Student: The target is an alanyl-tRNA synthetase class IIc N-terminal domain-containing protein from Mesangiospermae, possibly just one domain of it: MKGIEKFKKTAQDVQGKIFRGQDAFILWDTYGFPLDLTQLMAEERGLAVDVEGFNIAMNEARERCHLSTA

The starting nanobody, numbered sequentially along its chain, is: QVQLQESGGGLVQAGGSLRLSCAASGSTSGINYMGWYRQAPGKQRELVAVIIDGEAIYADSVKGRFTISRDNAKNTVYLQMDSLRPEDTAVYYCNAQLRSERPLQYWGQGTQVTVSS

Predicted complex (target, then binder):
Amino acid sequence: MKGIEKFKKTAQDVQGKIFRGQDAFILWDTYGFPLDLTQLMAEERGLAVDVEGFNIAMNEARERCHLSTA
Amino acid sequence: QVQLQESGGGLVQAGGSLRLSCAASGSTSGINYMGWYRQAPGKQRELVAVIIDGEAIYADSVKGRFTISRDNAKNTVYLQMDSLRPEDTAVYYCNAQLRSERPLQYWGQGTQVTVSS
Repeated sequence: MKGIEKFKKTAQDVQGKIFRGQDAFILWDTYGFPLDLTQLMAEERGLAVDVEGFNIAMNEARERCHLSTA
Repeated sequence: QVQLQESGGGLVQAGGSLRLSCAASGSTSGINYMGWYRQAPGKQRELVAVIIDGEAIYADSVKGRFTISRDNAKNTVYLQMDSLRPEDTAVYYCNAQLRSERPLQYWGQGTQVTVSS
């Protein structure tokens, strides 16, 4: 699935007006879809991106990497 | 490794036009995203226009005035800038991203665009 298609499906499935930060992180990490593009396209659809949630997801991914081996 | 080379910047009067080019070389087969950002003095770098998955996406401030296009055979992206305004003055940076297990971003050196009245 291409990043544009992933964004569109995620945006379509949003309940309320908040695009989840974890979903924005998946777009960045898995699809190479940058946060600022997600914000631009979400705003066009009347959605706000949870940037704090994005940062939390980023930090959690780093913590898993630090705990993977010793 | 991807190298990005911008060209086409310069000085132009308000209402004029410029066409920027960005040629990508090196390991370019994995590029899924090419586009343009700009940075004016004292401001944060901002997205101008991108092509991703064959779609062109523009910042609101440039819609209707700027057109992005890509020549896949030359691995080159173009930004046609029409109806230029003094507020378009900035260093314009080419950006490319490779699709991989971790995102890899490449940036050009930047090209100055100056719009005078």

Tutor: Every structure and binding effect we discuss is a computational prediction rather than a measurement.

Student: How would you characterise the effect of Asn32Glu in the binder's CDR1?

Tutor: Predicted binding is about unchanged. Asn32 hydrogen-bonds to the backbone of target Tyr31, whereas glutamate only brushes target Tyr31 and Gly32. That particular bond seems dispensable, but nothing is gained, so the starting design remains the parent.

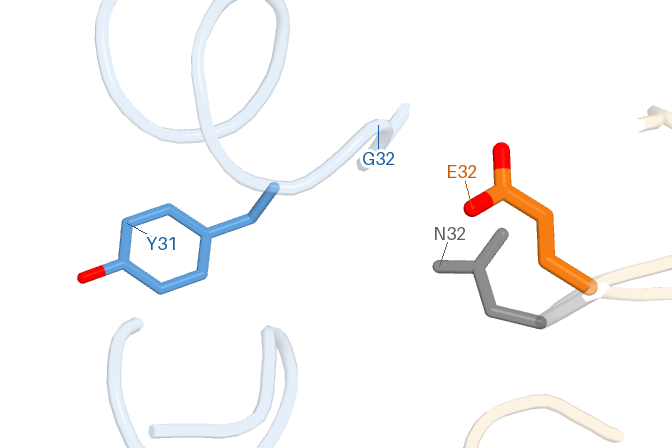
Asn32Glu beside target Tyr31 and Gly32, with the old side chain gray, the new one orange and target residues blue. Dashes in these pictures mark polar contacts in a single prediction; the text follows the consensus of the predictions, so the two can differ.

Student: Is the binder weaker or stronger with Asp53Glu, in CDR2?

Tutor: Stronger, by prediction. Aspartate rests against target Lys2 and Ile4 and hydrogen-bonds to the backbone of Gly3 and Ile4. Glutamate keeps all this and also lies against Gly3. Those target residues begin a helix, where exposed backbone NH groups suit a carboxylate, and the extra methylene probably allows a closer fit. This becomes the parent.

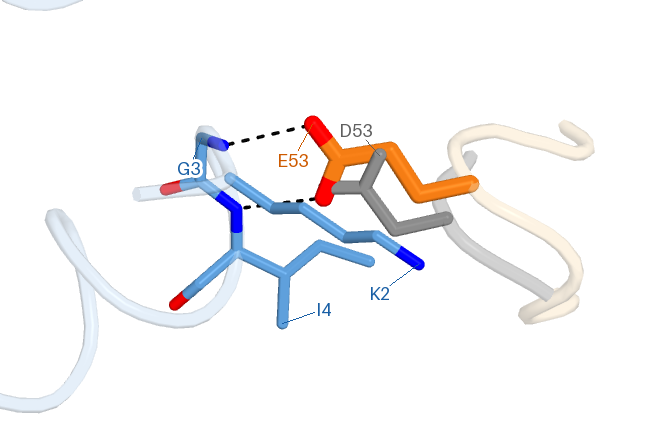
Asp53Glu with target Lys2, Gly3 and Ile4.

Student: Does Ile57Leu, also in CDR2, make the association less stable?

Tutor: Yes, it is predicted to be less stable. Isoleucine touches both Leu37 and Met41 on a target helix, while leucine keeps only Leu37. Binder Leu47 also loses contact with target Asp36. The two side chains are equally large, so the position of the branch probably matters. Ile57 stays.

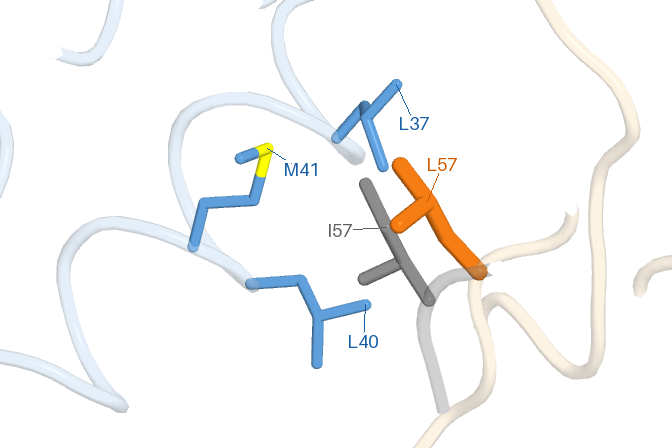
Ile57Leu with target Leu37, Leu40 and Met41.

Student: Is binding gained or reduced with Asn32Ala?

Tutor: Reduced, in the model. In this parent, Asn32 hydrogen-bonds to the backbone of target Gly32, and alanine makes no lasting contact. Since glutamate was tolerated earlier without such a bond, the position may simply need a polar side chain long enough to reach the target. Asn32 is kept.

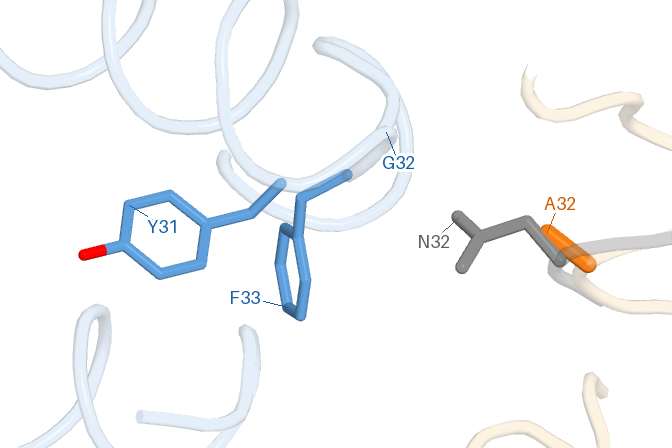
Asn32Ala with target Tyr31, Gly32 and Phe33.

Student: Is Tyr58Phe, in CDR2, worth pursuing for binding?

Tutor: Not for binding, which is predicted to stay about the same. Either ring only grazes target Leu40 and Glu44, so the hydroxyl seems to contribute little. Binder Gln97 loses some contact with target Gly32, at no evident cost. The parent stands.

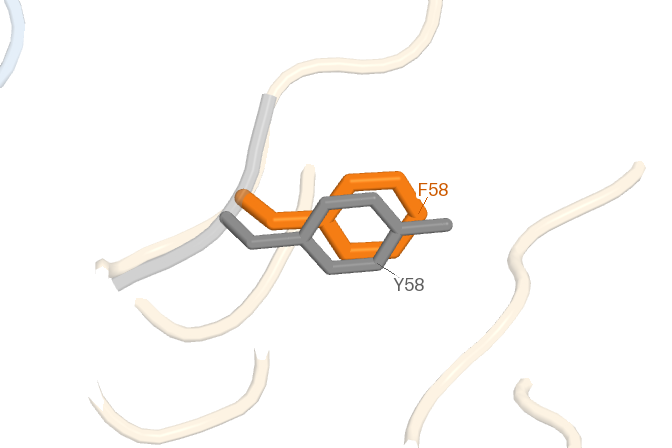
Tyr58Phe, with no target residue near enough to be drawn.

Student: Suppose Glu53Phe/Gln97Ser/Arg99Tyr/Glu101Ser were present. Would this become a poorer binder?

Tutor: Yes, a far poorer one is predicted. In the parent, Glu53 bonds to the target's first helix. In CDR3, Gln97 and Arg99 hydrogen-bond to the backbone of target Gly32 and Tyr31 respectively, while Glu101 skims target Asp29. The variant cannot be placed reliably, so its contacts are unknown. Replacing several backbone-binding side chains together may be too much, but no single edit can be blamed. None is kept.

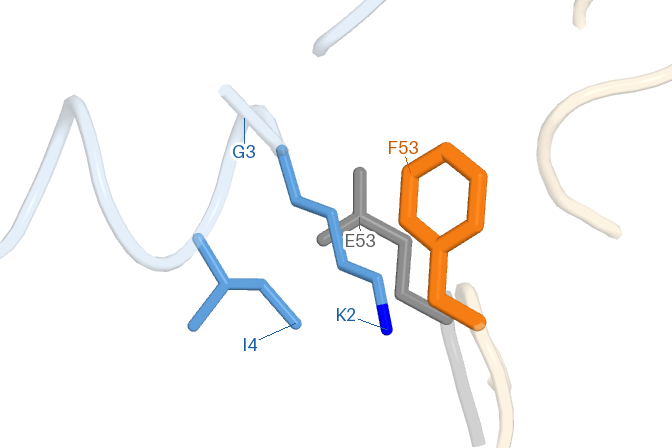
The Glu53Phe edit with target Lys2, Gly3 and Ile4.

Student: What is the binding outcome of Ile52His/Glu53Gln/Ile57Leu/Pro103Gly?

Tutor: Predicted binding is greatly impaired. The parent's Ile52, in CDR2, nestles among target Ile4, Phe33 and Leu37, and its Pro103, in CDR3, leans on target Trp28. The edits put a polar ring at that hydrophobic patch, neutralise Glu53, swap the proline for flexible glycine and repeat Ile57Leu, which was unfavorable alone. Again no trustworthy arrangement emerges, and the loss cannot be divided among them. The parent is unchanged.

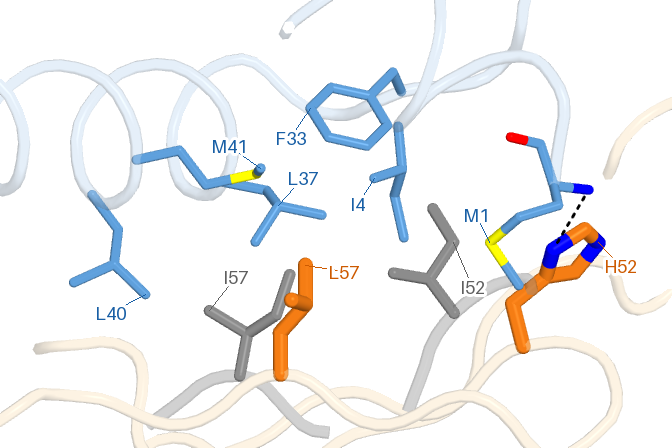
Ile57Leu and Ile52His with target Ile4, Phe33, Leu37, Leu40 and Met41.

Student: Weaker or stronger with Pro103His?

Tutor: Much stronger, the prediction says. Proline only touches target Trp28. Histidine lies against both Trp28 and Asp29 and hydrogen-bonds to their backbone. Carbonyls near a helix end often lack partners, and an imidazole can supply one while offering a flat face for packing.

Elsewhere, binder Leu47 and Ile57 gain contact with target Leu40, and binder Glu55 forms a salt bridge with target Lys8. Binder Asp60 no longer sits near the like charge of target Glu44, although binder Val50 loosens from target Leu37. The whole interface may be seated better. This is the new parent.

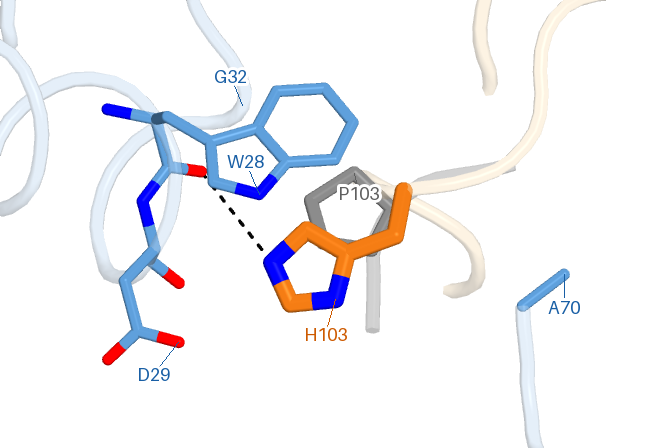
Pro103His with target Trp28, Asp29 and Gly32.

Student: Does Ile52Val destabilise the association?

Tutor: No, computed stability is about the same. Isoleucine touches target Phe33 and Leu37, and the shorter valine keeps only Phe33. A small branched hydrophobe apparently suffices here. With no gain, the parent keeps Ile52.

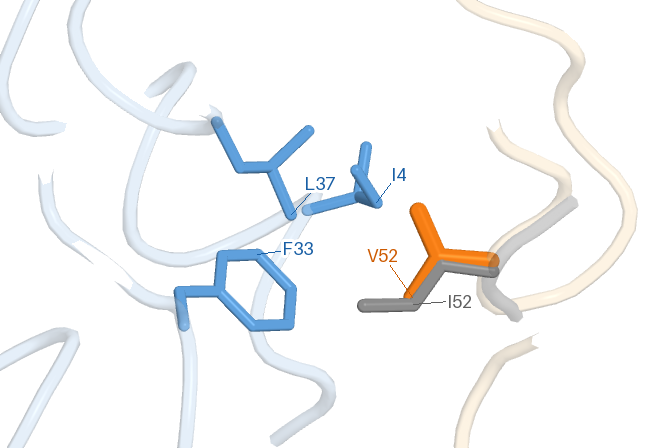
Ile52Val with target Ile4, Phe33 and Leu37.

Student: Does Val50Trp, in CDR2, gain or reduce binding?

Tutor: It sharply reduces predicted binding. Valine has only a glancing contact with target Leu37, whereas tryptophan presses on Pro34 and Leu37. However, binder Leu47 loses target Leu40, and binder Ile52 loses target Leu37. The bulky indole probably props its neighbours away from the helix. Val50 stays.

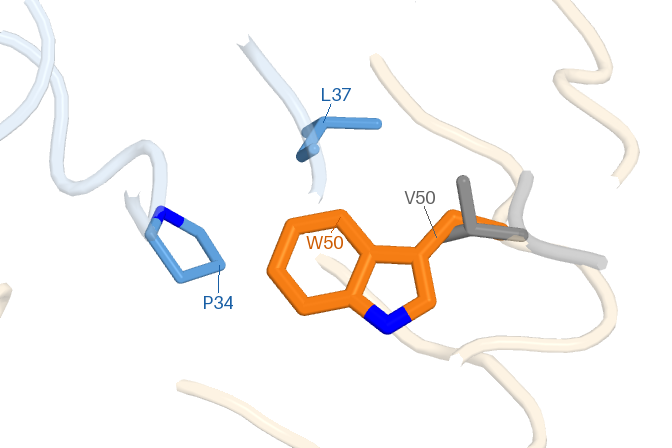
Val50Trp with target Pro34 and Leu37.

Student: Would Glu53Leu be worth pursuing?

Tutor: No, it is expected to bind worse. Leucine still touches target Lys2, but gives up the packing and backbone hydrogen bonds with Gly3 and Ile4. Binder Tyr33, Val50 and Ile52 pick up hydrophobic contacts, while Ile57 loses target Leu37 and Arg102 loses its bond to target Thr30. The helix start seems to need a hydrogen-bond acceptor, as both aspartate and glutamate provide. Glu53 is retained.

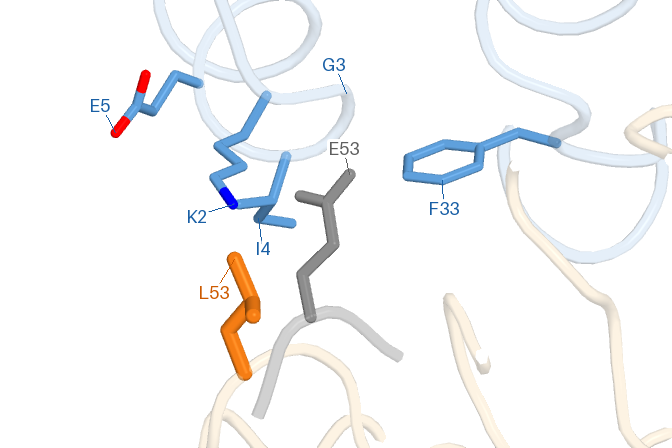
Glu53Leu with target Lys2, Gly3, Ile4, Glu5 and Phe33.

Student: Suppose we had Gln97Tyr. Would the binder be poorer?

Tutor: Yes, much poorer in the model. Glutamine touches target Gly32 and hydrogen-bonds to its backbone, while tyrosine rests on target Pro34 instead. The binder's Glu55 salt bridge, Ile57 contact with target Leu40 and Arg102 bond to target Thr30 all disappear, and its Asp60 is again near target Glu44. The ring is probably too large to fit against this loop as the amide does. The edit is dropped.

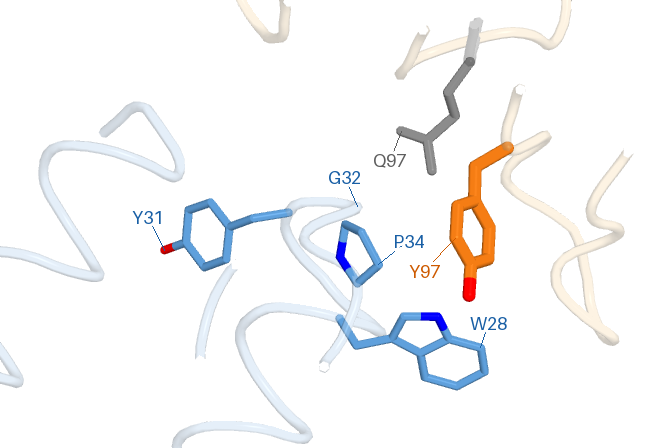
Gln97Tyr with target Trp28, Tyr31, Gly32 and Pro34.

Student: How would you describe the outcome of His103Tyr?

Tutor: Predicted binding is impaired. Tyrosine still meets target Trp28 and hydrogen-bonds to Asp29, but histidine's bonds to their backbone are gone. Binder Arg102 trades its contacts with target Thr30 and Gly32 for a salt bridge to Asp29. Being aromatic and polar seems insufficient, perhaps because the longer side chain puts its donor in the wrong place. His103 stays.

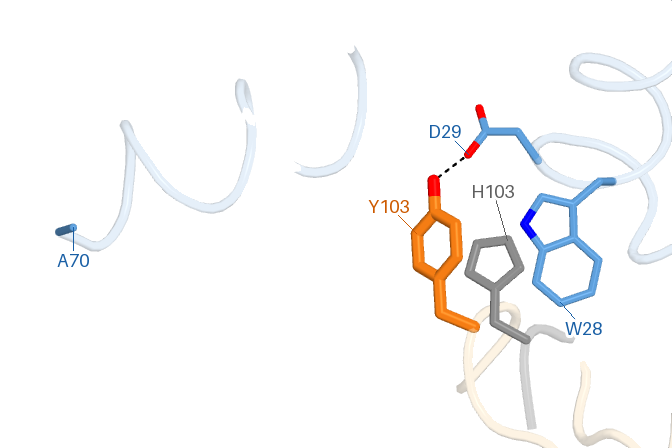
His103Tyr with target Trp28 and Asp29.

Student: Is the binder weaker or stronger with Glu53Phe/Tyr58Ser/Ala59Ser/His103Leu?

Tutor: Far weaker by prediction, and it sits differently on the target. Phe53 leaves the helix start and merely skirts target Tyr31 and Gly32. Leu103 touches target Trp28 without hydrogen bonds, and the two CDR2 serines remain peripheral, like the residues they replace. The salt bridges from binder Glu55 to target Lys8 and binder Lys63 to target Glu44 break, despite some new contacts elsewhere. Losing the backbone bonds at both 53 and 103 is a plausible cause, though these edits aren't separated. None is carried forward.

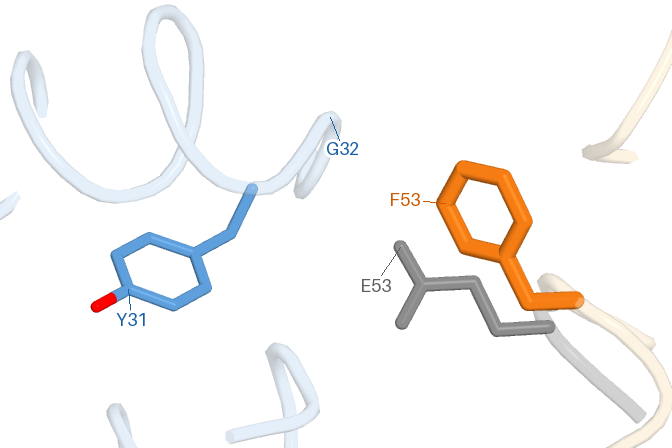
Glu53Phe with target Tyr31 and Gly32, the old binder laid onto the new pose.

Student: Does His103Ile make the complex less stable?

Tutor: Yes, much less stable, as computed. Isoleucine touches target Trp28 and Gly32, but its side chain cannot hydrogen-bond. Binder Tyr37 and Leu47 lose packing against target Asp36 and Leu40 respectively, the Glu55 salt bridge breaks, and binder Asp60 again approaches target Glu44. Together with proline and tyrosine, this suggests that histidine's advantage lies in reaching the backbone. The parent keeps it.

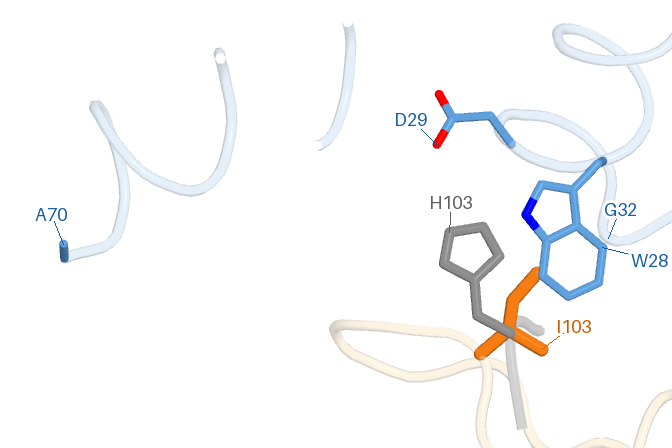
His103Ile with target Trp28, Asp29 and Gly32.

Student: Is binding gained or reduced with Gly30Ser/Tyr33Leu/Ile52Val/Gln97Asn?

Tutor: Gained, according to the prediction. In CDR1, neither glycine nor serine at 30 holds a contact, and Leu33 only brushes the target where Tyr33 rested on Pro34. Val52 keeps target Phe33 but loses Leu37, an edit that was neutral alone. Asn97 preserves the bond to the backbone of target Gly32, with less packing. Binder Val50 and Lys63 settle against target Leu37 and Glu44 respectively. These contacts don't clearly explain the gain, and no one edit can take the credit. All four are kept.

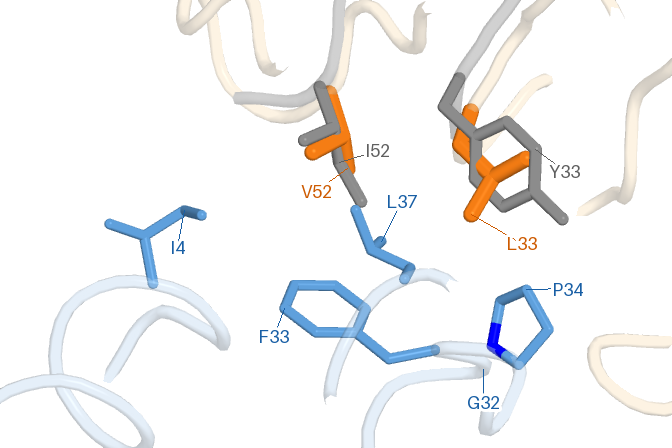
Ile52Val and Tyr33Leu with target Ile4, Gly32, Phe33, Pro34 and Leu37.

Student: Which design is best overall?

Tutor: That last one, carrying Gly30Ser/Tyr33Leu/Ile52Val/Asp53Glu/Gln97Asn/Pro103His. It is predicted to bind far better than the start, with a confidently modelled interface: QVQLQESGGGLVQAGGSLRLSCAASGSTSSINLMGWYRQAPGKQRELVAVIVEGEAIYADSVKGRFTISRDNAKNTVYLQMDSLRPEDTAVYYCNANLRSERHLQYWGQGTQVTVSS

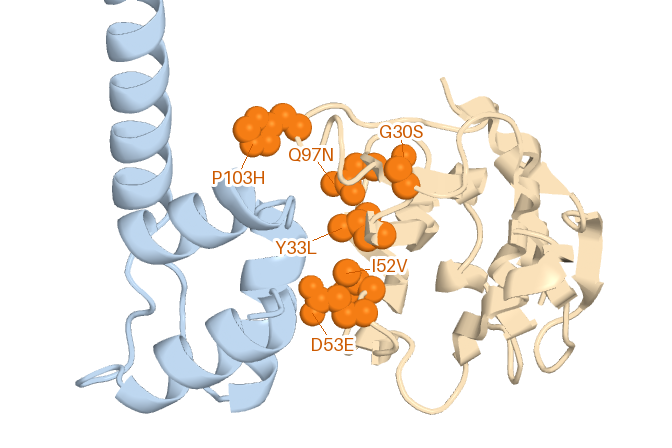
The whole final complex, target pale blue and binder pale orange, with side chains that differ from the start as orange spheres.

Student: So what does this target want from a binder?

Tutor: The predictions favor polar side chains that reach its exposed backbone. On the binder, that means glutamate at 53 for target Gly3 and Ile4, histidine at 103 for target Trp28 and Asp29, and an amide at 97 for target Gly32. Binder Asn32 and Arg102 add bonds to the same stretch, at target Tyr31 and Thr30.

They also favor modestly sized hydrophobes against target Phe33, Leu37, Leu40 and Met41: leucine at binder position 47, valine at 50, valine or isoleucine at 52, and isoleucine at 57. Around these, binder Tyr37 bonds to target Asp36, and binder Glu55 and Lys63 pair with target Lys8 and Glu44, though those three binder positions are never edited.

They disfavor large aromatics at 50 and 97, purely hydrophobic side chains at 53 and 103, tyrosine at 103, leucine at 57 and alanine at 32. In these models, added hydrophobic contact does not make up for lost backbone hydrogen bonds or displaced neighbours.